Scientist: The target is an AraC family transcriptional regulator from Shewanella, or possibly one domain of it, and the binder is a nanobody. Each chain is numbered sequentially.
Target sequence: MTSDLDFHLFCPKGALSDLVQGIWSVSRPAEADELHAWLHSDAASGLLINLGAPLGYDEQEVPAGVYLLPVNKQTTRVTLPPGALAVGVRFLPGAGRAWMMERFAFEQGREAITPLTYHAELMALAASLRACRGHRQRLSLTYRWLRANQTLNQPLPRVINEVLQALDRPDADMTAFENGVMSQRQIERYFRRYLEMTPKYYQRLMRARQTLQALKLSPLAPLADIALELGFADQAHMTRELKQLIKITPKRYRQLLTQGAG
Starting nanobody, the first incumbent: QVQLVQSGGGLVQAGGSLRLSCAASVRSNLPLDLGWYRQAPGKQRELVADITTSGSTNYADSGKGRFTISRDNAKNTVYLQMNRLKPEDTAVYYCHAESTFMFYQHAWGQGTQVTVSS

Computed backbone of the complex, before any changes:
């Protein structure tokens, strides 16, 4: 876990909060050791502006530049070398991809991380951010840039937002939406386009995150009981899902909660 | 990174009260879930209470009705008010901070001894 991370966050309010869950800035001193951090799986995408030393994103090296991050489908290891300096925007699930496609005429993903170096507006933003002297200035400049470039109403149909909220529950069933405004096929098409995953996969991600909270809130409960309560077939199924999606076992997560004293 | 500094604690007779405080040293504006755990000698650390950024609370059964968790977001400080203390409440109390926004981050306080005499 990453208690040493120099990570600063601003969560916008008002209309921008319908698109952006957070604006962030991170740094690593030139004299510090390399740091590994886990980027949580939240089904979201983001804009990354790397101003410093090349970052690691799982096995991929990410040099200075401006990038669209892929939709986050599982916890990813980020490597912050000495001299790392980056700023970014974390979008809400689905919304950011639609906004980016409209604003920058970007049509499809290619690799896990997509360079955006053709866009003069984004390169100008990066240049202005390089002139900033600290996290507060970088967050403020990025916020003002987002405000100045906010031109859009909701990019997703209201029914898709309702489906996303419903799928946050571990017992949700897609058949509950078959009698709605949208067919299951239409819902799956929108998920593929805007979230780059199926509704079922999204539900798996949300259940995995809820499992971490259950492990924290009930630290003495048998793991098998937690698995059944959250709708896993058994403890082994829960363990496989957390390892795949969050990169940690239930047992290891509990150990971190109980062994991190002093 | 988050650093947690605790204050409060000490020796108290059964039936008495104590208030624990824990201040987060903030280098970032991370939304933090804050909580209190305790560890008696020879036992596992256990949750006492936690409180989310939005103010939602959760209490372990052992202190429910006697303990109250609260927070002051302006000061990034969490409090545990412990009333009607029992000898069984004797333990080292630890505050805990956690954020899951993008990167999982957590920190523990240094611990403070609470001793309840009969």
Nobody has made or tested any of these binders; the structures and the effects on binding are all computed predictions. The first step pairs N29I in CDR1 with Y104F in CDR3. How do you categorise it: affinity-enhancing, affinity-reducing or affinity-neutral?

Colleague: Affinity-reducing, by a large predicted margin, so the incumbent stays. In the incumbent, the binder's N29 only grazes the target's L9, while Y104 lies against M1, H40 and Y253, and its backbone hydrogen-bonds to T2 and H40. The variant has no reliable predicted pose, so its own contacts can't be read. Phenylalanine is still aromatic, and no hydrogen bond is recorded for the lost hydroxyl, so the old contacts don't explain so large a drop.

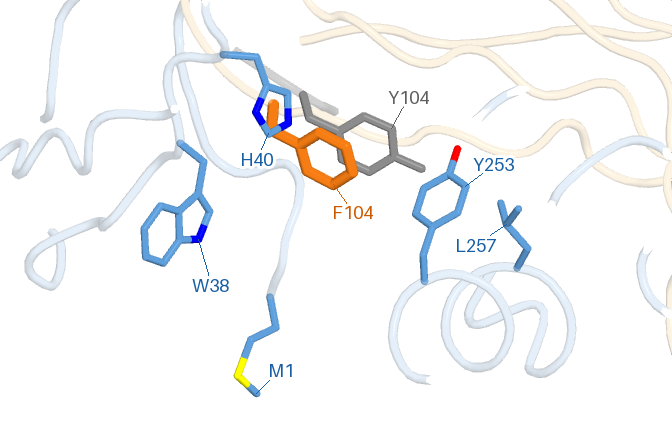
Close-up of Y104F, with the old side chain in gray, the new one in orange and target residues M1, W38, H40, Y253 and L257 in blue. Throughout, dashed lines are the polar contacts of just the one model drawn; the text counts only contacts that most of the models share.

Scientist: Next, D33P in CDR1 with F103K in CDR3. Should that go into the affinity-maturation round?

Colleague: No; it is predicted to undermine binding severely, and the incumbent is kept. D33 forms a salt bridge with the target's K216, which proline cannot make. F103 sits among L5, F7, A37, W38, L39 and V78, a greasy patch where lysine's charge is probably unwelcome. Either change could do harm, and the pair doesn't separate them. Once again the model settles on no dependable pose.

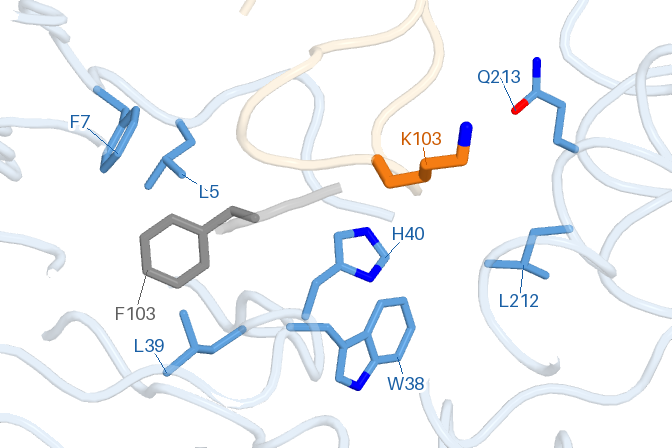
Close-up of F103K, the variant laid onto the earlier design's pose, with target residues L5, F7, W38, L39, H40, L212 and Q213.

Scientist: Now two CDR3 changes, F101G and Q105F. Could they strengthen the binder's hold on the target?

Colleague: No, they likely weaken it, by a plain margin in the predictions, and the incumbent stands. F101 lies against L9, Q21 and R90 on the target's strands; glycine has no side chain to put there, which probably costs contact. Q105 only brushes T2, L5 and F7, and what phenylalanine does in its place is unclear, because the predicted pose is not trustworthy.

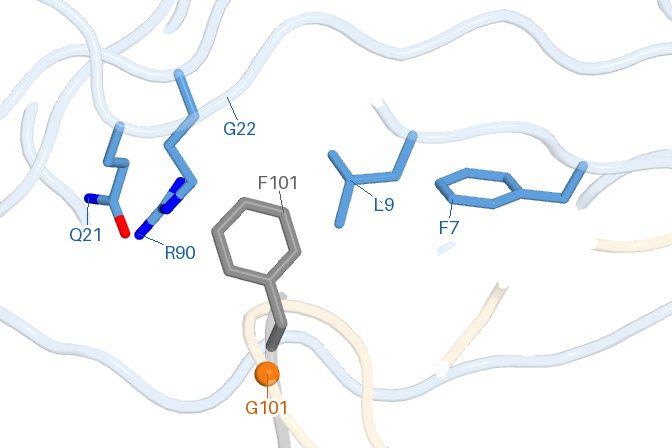
Close-up of F101G, with target residues F7, L9, Q21, G22 and R90.

Scientist: A single change this time: M102G, also in CDR3. Enhancing, reducing or neutral?

Colleague: Affinity-reducing, plainly, in the predictions, so M102 remains. Its side chain rests on the target's F7, W24, L39 and R90, while its backbone pairs with that of H40. Glycine would remove the whole side chain, and the lost greasy contact is the likely reason. With no other change present, the result belongs to this position, although the variant's pose is too uncertain to show what replaces the contact.

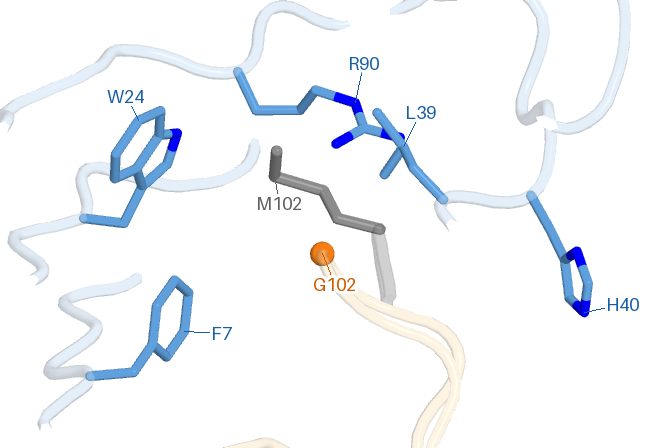
Close-up of M102G, with target residues F7, W24, L39, H40 and R90.

Scientist: N29W in CDR1 with F101V in CDR3. Does that belong in the maturation round?

Colleague: No; the predictions have it plainly undermining binding, and the incumbent is retained. N29 has only its light touch on L9 to lose. F101 has more at stake, with its ring against L9, Q21 and R90. Valine is greasy too, but smaller and not aromatic, so it probably covers less of that surface. The tryptophan may also contribute, and without a firm pose the two can't be told apart.

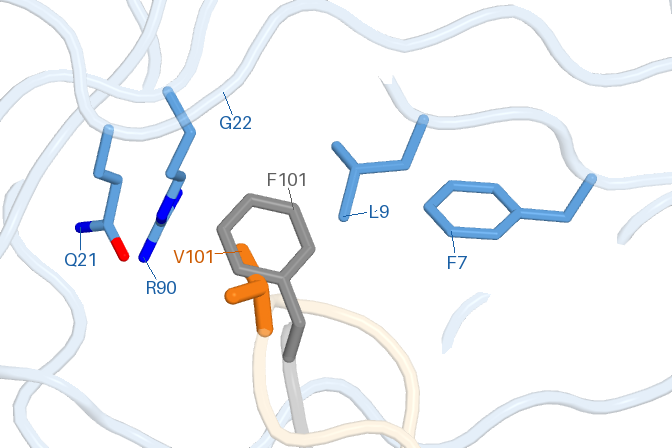
Close-up of F101V, with target residues F7, L9, Q21, G22 and R90.

Scientist: E98D and M102F, both in CDR3. Could this pair improve the grip on the target?

Colleague: No, it likely loosens it, and the predicted loss is large. The incumbent holds. E98 forms a salt bridge with K216 and a hydrogen bond to Y253. Aspartate keeps the charge but is shorter, so it may not reach both. Phenylalanine keeps M102 greasy but swaps a flexible chain for a rigid ring. Which change matters more is open, since the variant gives no clear pose.

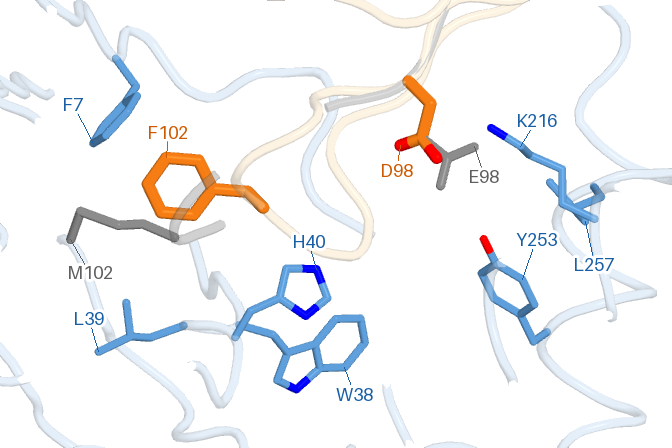
Close-up of M102F and E98D, the variant laid onto the earlier design's pose, with target residues F7, W38, L39, H40, K216, Y253 and L257.

Scientist: Y104W with Q105G, neighbours in CDR3. How do you class that one?

Colleague: Affinity-enhancing, plainly, by prediction; both changes carry forward into a new incumbent. Y104 touches M1, H40 and Y253. W104 instead covers W38, H40, L212, I246, I248 and Y253, and its backbone pairs with that of W38. The larger aromatic surface is the likely gain. G105 merely grazes M1, so its share is unknown. The model also drops the salt bridge from D33 to K216, yet the design still comes out ahead.

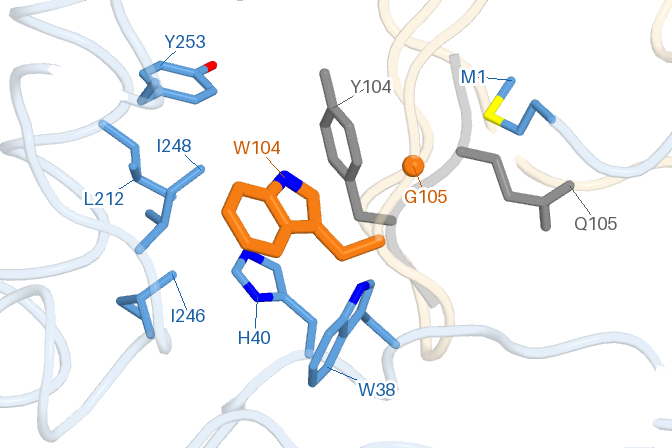
Close-up of Y104W and Q105G, with target residues M1, W38, H40, L212, I246, I248 and Y253.

Scientist: On that new incumbent, E98M alone. Should it go forward?

Colleague: No; it is predicted to weaken binding, clearly though not drastically, and E98 stays. Methionine still lies against Y253 but loses both the salt bridge to K216 and the hydrogen bond to Y253. Giving up a charge that faces a lysine is the probable cost. F101 picks up F7, G22 and W24, while W104 lets go of L212 and I246.

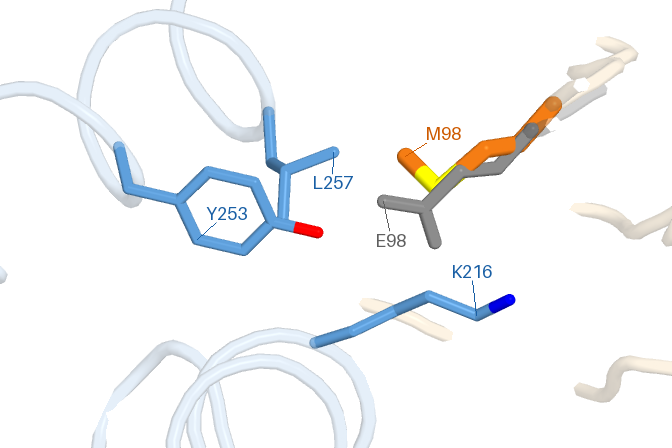
Close-up of E98M, with target residues K216, Y253 and L257.

Scientist: R27K in CDR1 and F103P in CDR3. Could those tighten the complex?

Colleague: No, they likely weaken it, and by a wide predicted margin; the incumbent is unchanged. R27 forms a salt bridge with D6, and lysine would at least keep the positive charge. F103 now lies against F7 and A37, where proline offers a smaller, non-aromatic surface. That makes F103P the likelier culprit, but the changes come together and the pose is unreliable.

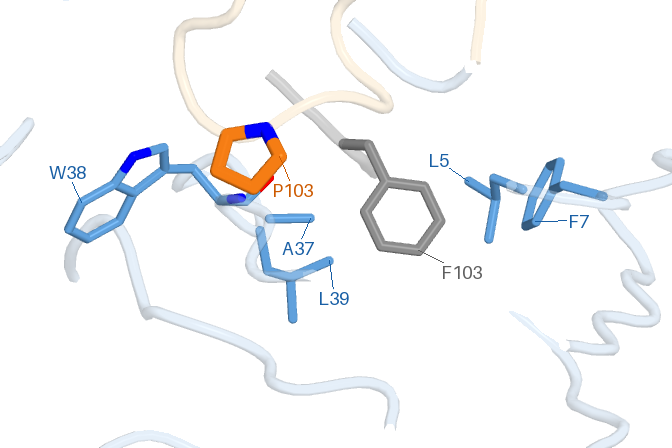
Close-up of F103P, the variant laid onto the earlier design's pose, with target residues L5, F7, A37, W38 and L39.

Scientist: M102K, by itself. Affinity-enhancing, affinity-reducing or affinity-neutral?

Colleague: Affinity-reducing, plainly, by prediction, and methionine keeps its place. M102 rests on W24, L39 and R90, with a backbone pairing to H40. K102 has just a faint touch on W38, and the whole predicted pose shifts. A positive charge is probably a poor fit beside greasy residues and the target's own R90. Some contacts appear elsewhere, such as R45 on A261, but F101 and P31 both lose L9.

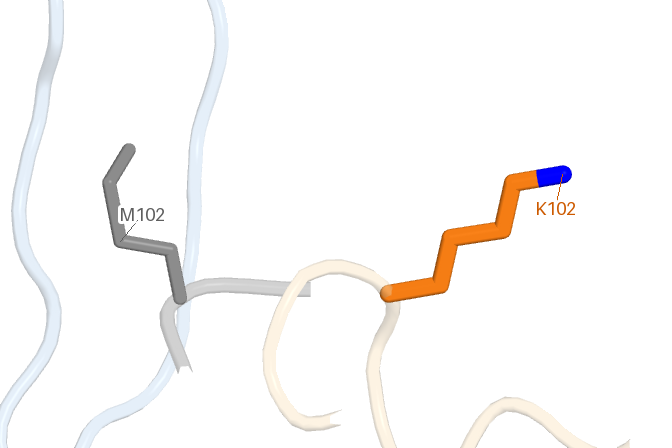
Close-up of M102K, the old binder laid onto the new pose, with no target residue close enough to be drawn.

Scientist: F101Y and A107Y, both in CDR3. Do they merit a place in the maturation round?

Colleague: Yes; together they are predicted to give a plain boost, and both join the incumbent. Y101 stays against L9 and Q21 and adds a hydrogen bond to Q21, though its contact with R90 drops out. Keeping the ring while adding a polar hydroxyl is the likely benefit. A107 had touched M1, whereas Y107 finds no steady contact, so its contribution is uncertain.

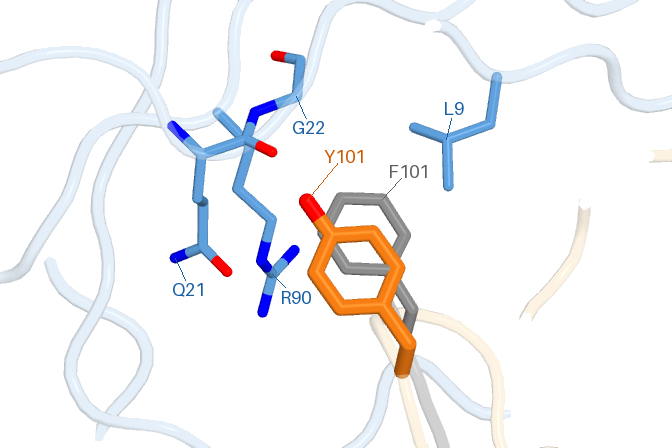
Close-up of F101Y, with target residues L9, Q21, G22 and R90.

Scientist: N58T in CDR2, alone. Could that help the binder hold on?

Colleague: Yes, it likely does, with a plain predicted gain, and T58 is carried forward. The contacts at the site don't explain it. N58 lies against L217 and its side chain hydrogen-bonds to that residue's backbone; T58 keeps only the packing. Elsewhere, Q44 gains T258, D50 gains L217 and W104 gains W38, while E98 no longer packs against Y253. Those gains may help, but that is a guess.

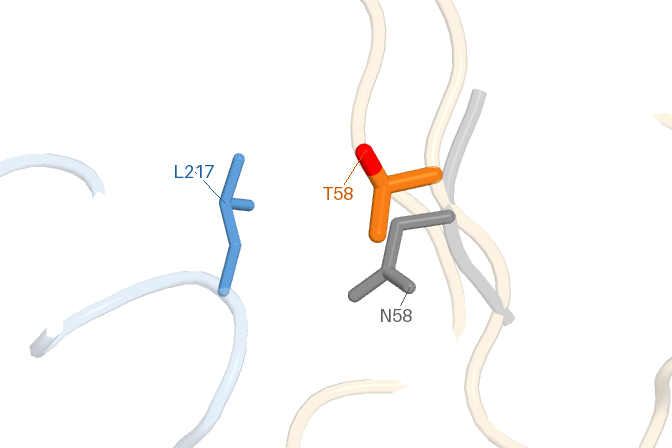
Close-up of N58T, with target residue L217.

Scientist: P31Y in CDR1 with F103L in CDR3. What category?

Colleague: Affinity-reducing, with a large predicted drop, so the incumbent stays. Y31 keeps P31's contact with L9 and adds C11. F103, however, lies against L5, F7, A37 and V78, and L103 only skims L5 and A37. Leucine is greasy but smaller and has no ring, which probably leaves that patch underfilled. R27 and N29 also lose hydrogen bonds to H8 and L9, so the blame can't be pinned on one change.

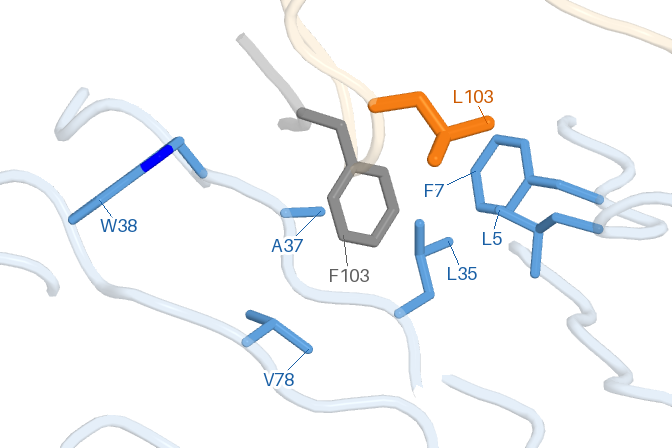
Close-up of F103L, with target residues L5, F7, L35, A37, W38 and V78.

Scientist: Y101E, on its own. Should it advance?

Colleague: No; it is predicted to undermine binding heavily, and Y101 stays. E101 does form a salt bridge with the target's R90, but it gives up the tyrosine's contacts with L9 and Q21. The new charge probably doesn't repay the lost aromatic surface. P31 also comes away from L9, R45 from G260 and H96 from L257.

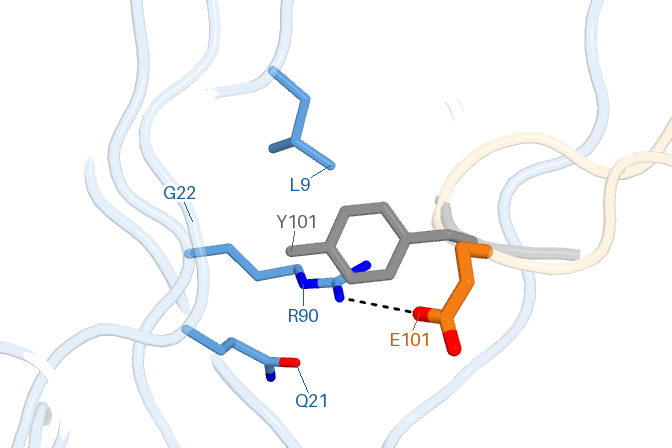
Close-up of Y101E, with target residues L9, Q21, G22 and R90.

Scientist: S28W in CDR1 plus E98G in CDR3. Could this raise affinity?

Colleague: No, it likely lowers it, by a large predicted margin, and neither change is kept. S28 makes a small contact with F7. E98 has its salt bridge to K216 and hydrogen bond to Y253, and glycine can supply neither from a side chain, a probable source of loss. Whether the bulky tryptophan also hurts can't be judged, as no credible pose emerges.

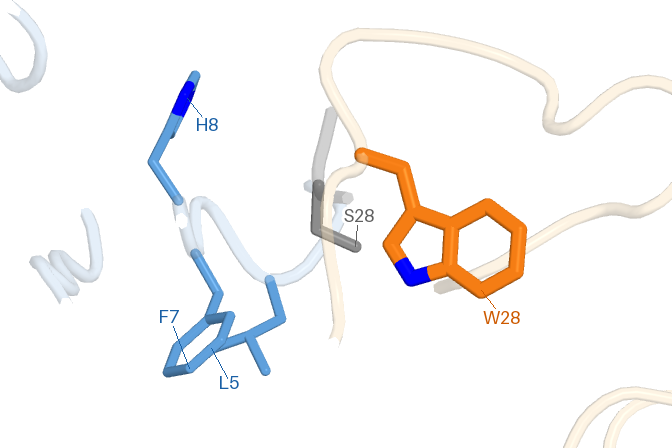
Close-up of S28W, with target residues L5, F7 and H8.

Scientist: N29T and D33T, both in CDR1. How does that pair rate?

Colleague: Affinity-reducing, strongly so in the predictions; the incumbent remains. T29 keeps the backbone pairing with F7 and the side-chain hydrogen bond to L9's backbone, but loses packing on H8 and L9. T33 only skims K216, where D33 had a salt bridge. Losing that charge is the likelier cause, though the two changes aren't separated. D50 also leaves L217, and H96 leaves L257.

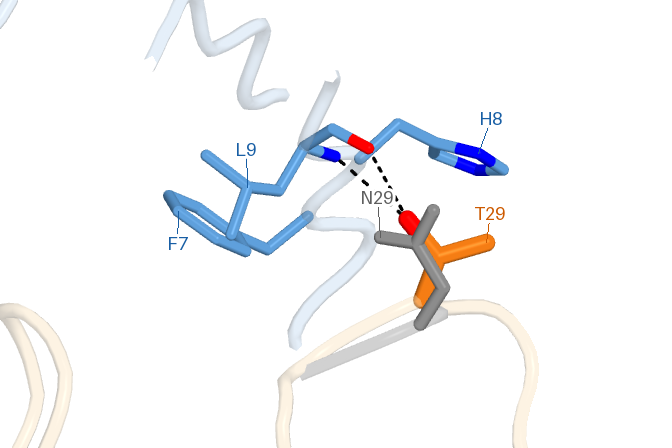
Close-up of N29T, with target residues F7, H8 and L9.

Scientist: S28Y in CDR1 with G105Q in CDR3, which restores the starting residue at 105. Is that one for the maturation round?

Colleague: Yes; it is predicted to boost binding plainly, and both changes enter the incumbent. Y28 only lightly touches F7 and L9, whereas Q105 now lies against L5, a contact G105 lacked. The longer side chain may help there. T100 regains H40, F103 gains L39 and W104's backbone pairs with that of T2. Against that, R27 and N29 lose contacts with F7 and H8, so the balance isn't fully explained.

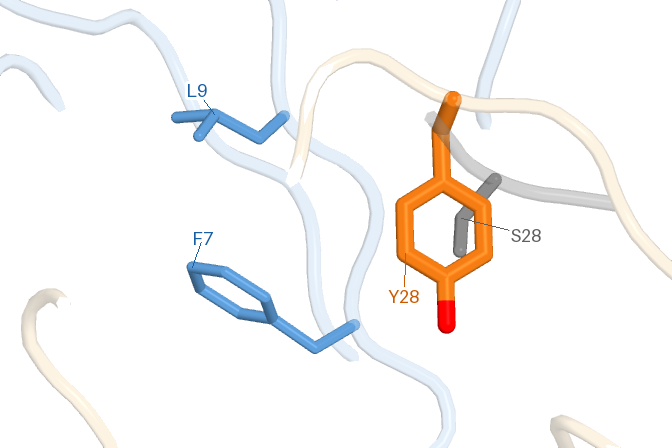
Close-up of S28Y, the old binder laid onto the new pose, with target residues F7 and L9.

Scientist: Which design is the overall best?

Colleague: This last incumbent. It carries S28Y, N58T, F101Y, Y104W and A107Y relative to the start, and is predicted to bind far better than the starting nanobody, with a confident modelled interface.
Final sequence: QVQLVQSGGGLVQAGGSLRLSCAASVRYNLPLDLGWYRQAPGKQRELVADITTSGSTTYADSGKGRFTISRDNAKNTVYLQMNRLKPEDTAVYYCHAESTYMFWQHYWGQGTQVTVSS

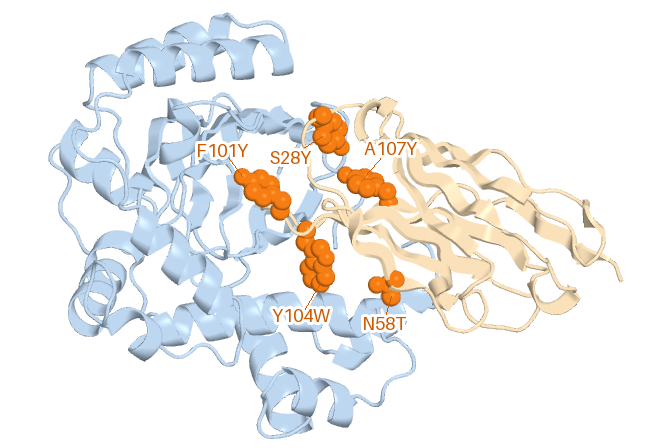
The whole final complex, with the target in pale blue, the binder in pale orange and the side chains that differ from the start as orange spheres.

Scientist: So what does this target want from a binder?

Colleague: Mostly a greasy, aromatic CDR3 flanked by acids. The predictions favor tryptophan at 104, spread over W38, H40, L212, I246, I248 and Y253, though it arrived with a change at 105. At 101 they favor an aromatic ring, best as tyrosine beside L9 and Q21; glycine and valine lose in pairs, and glutamate loses alone. At 102 they favor methionine over F7, W24, L39 and R90, since glycine and lysine each fail alone. Phenylalanine at 103 suits L5, F7, A37, L39 and V78; lysine, proline and leucine all do badly there, though always with a partner change.

Scientist: And outside that greasy stretch?

Colleague: Keep acids facing K216. E98 has the firmer case, because methionine loses there alone; D33 looks useful, but both its replacements came in pairs. T58 is favored beside L217 for reasons the contacts don't show. Glutamine at 105 and tyrosine at 28 are favored only as a pair. Position 29 stays unresolved, as its changes always came with others. What the predictions advise against is putting charge into the greasy patch, trimming its large side chains, or removing the acid at 98.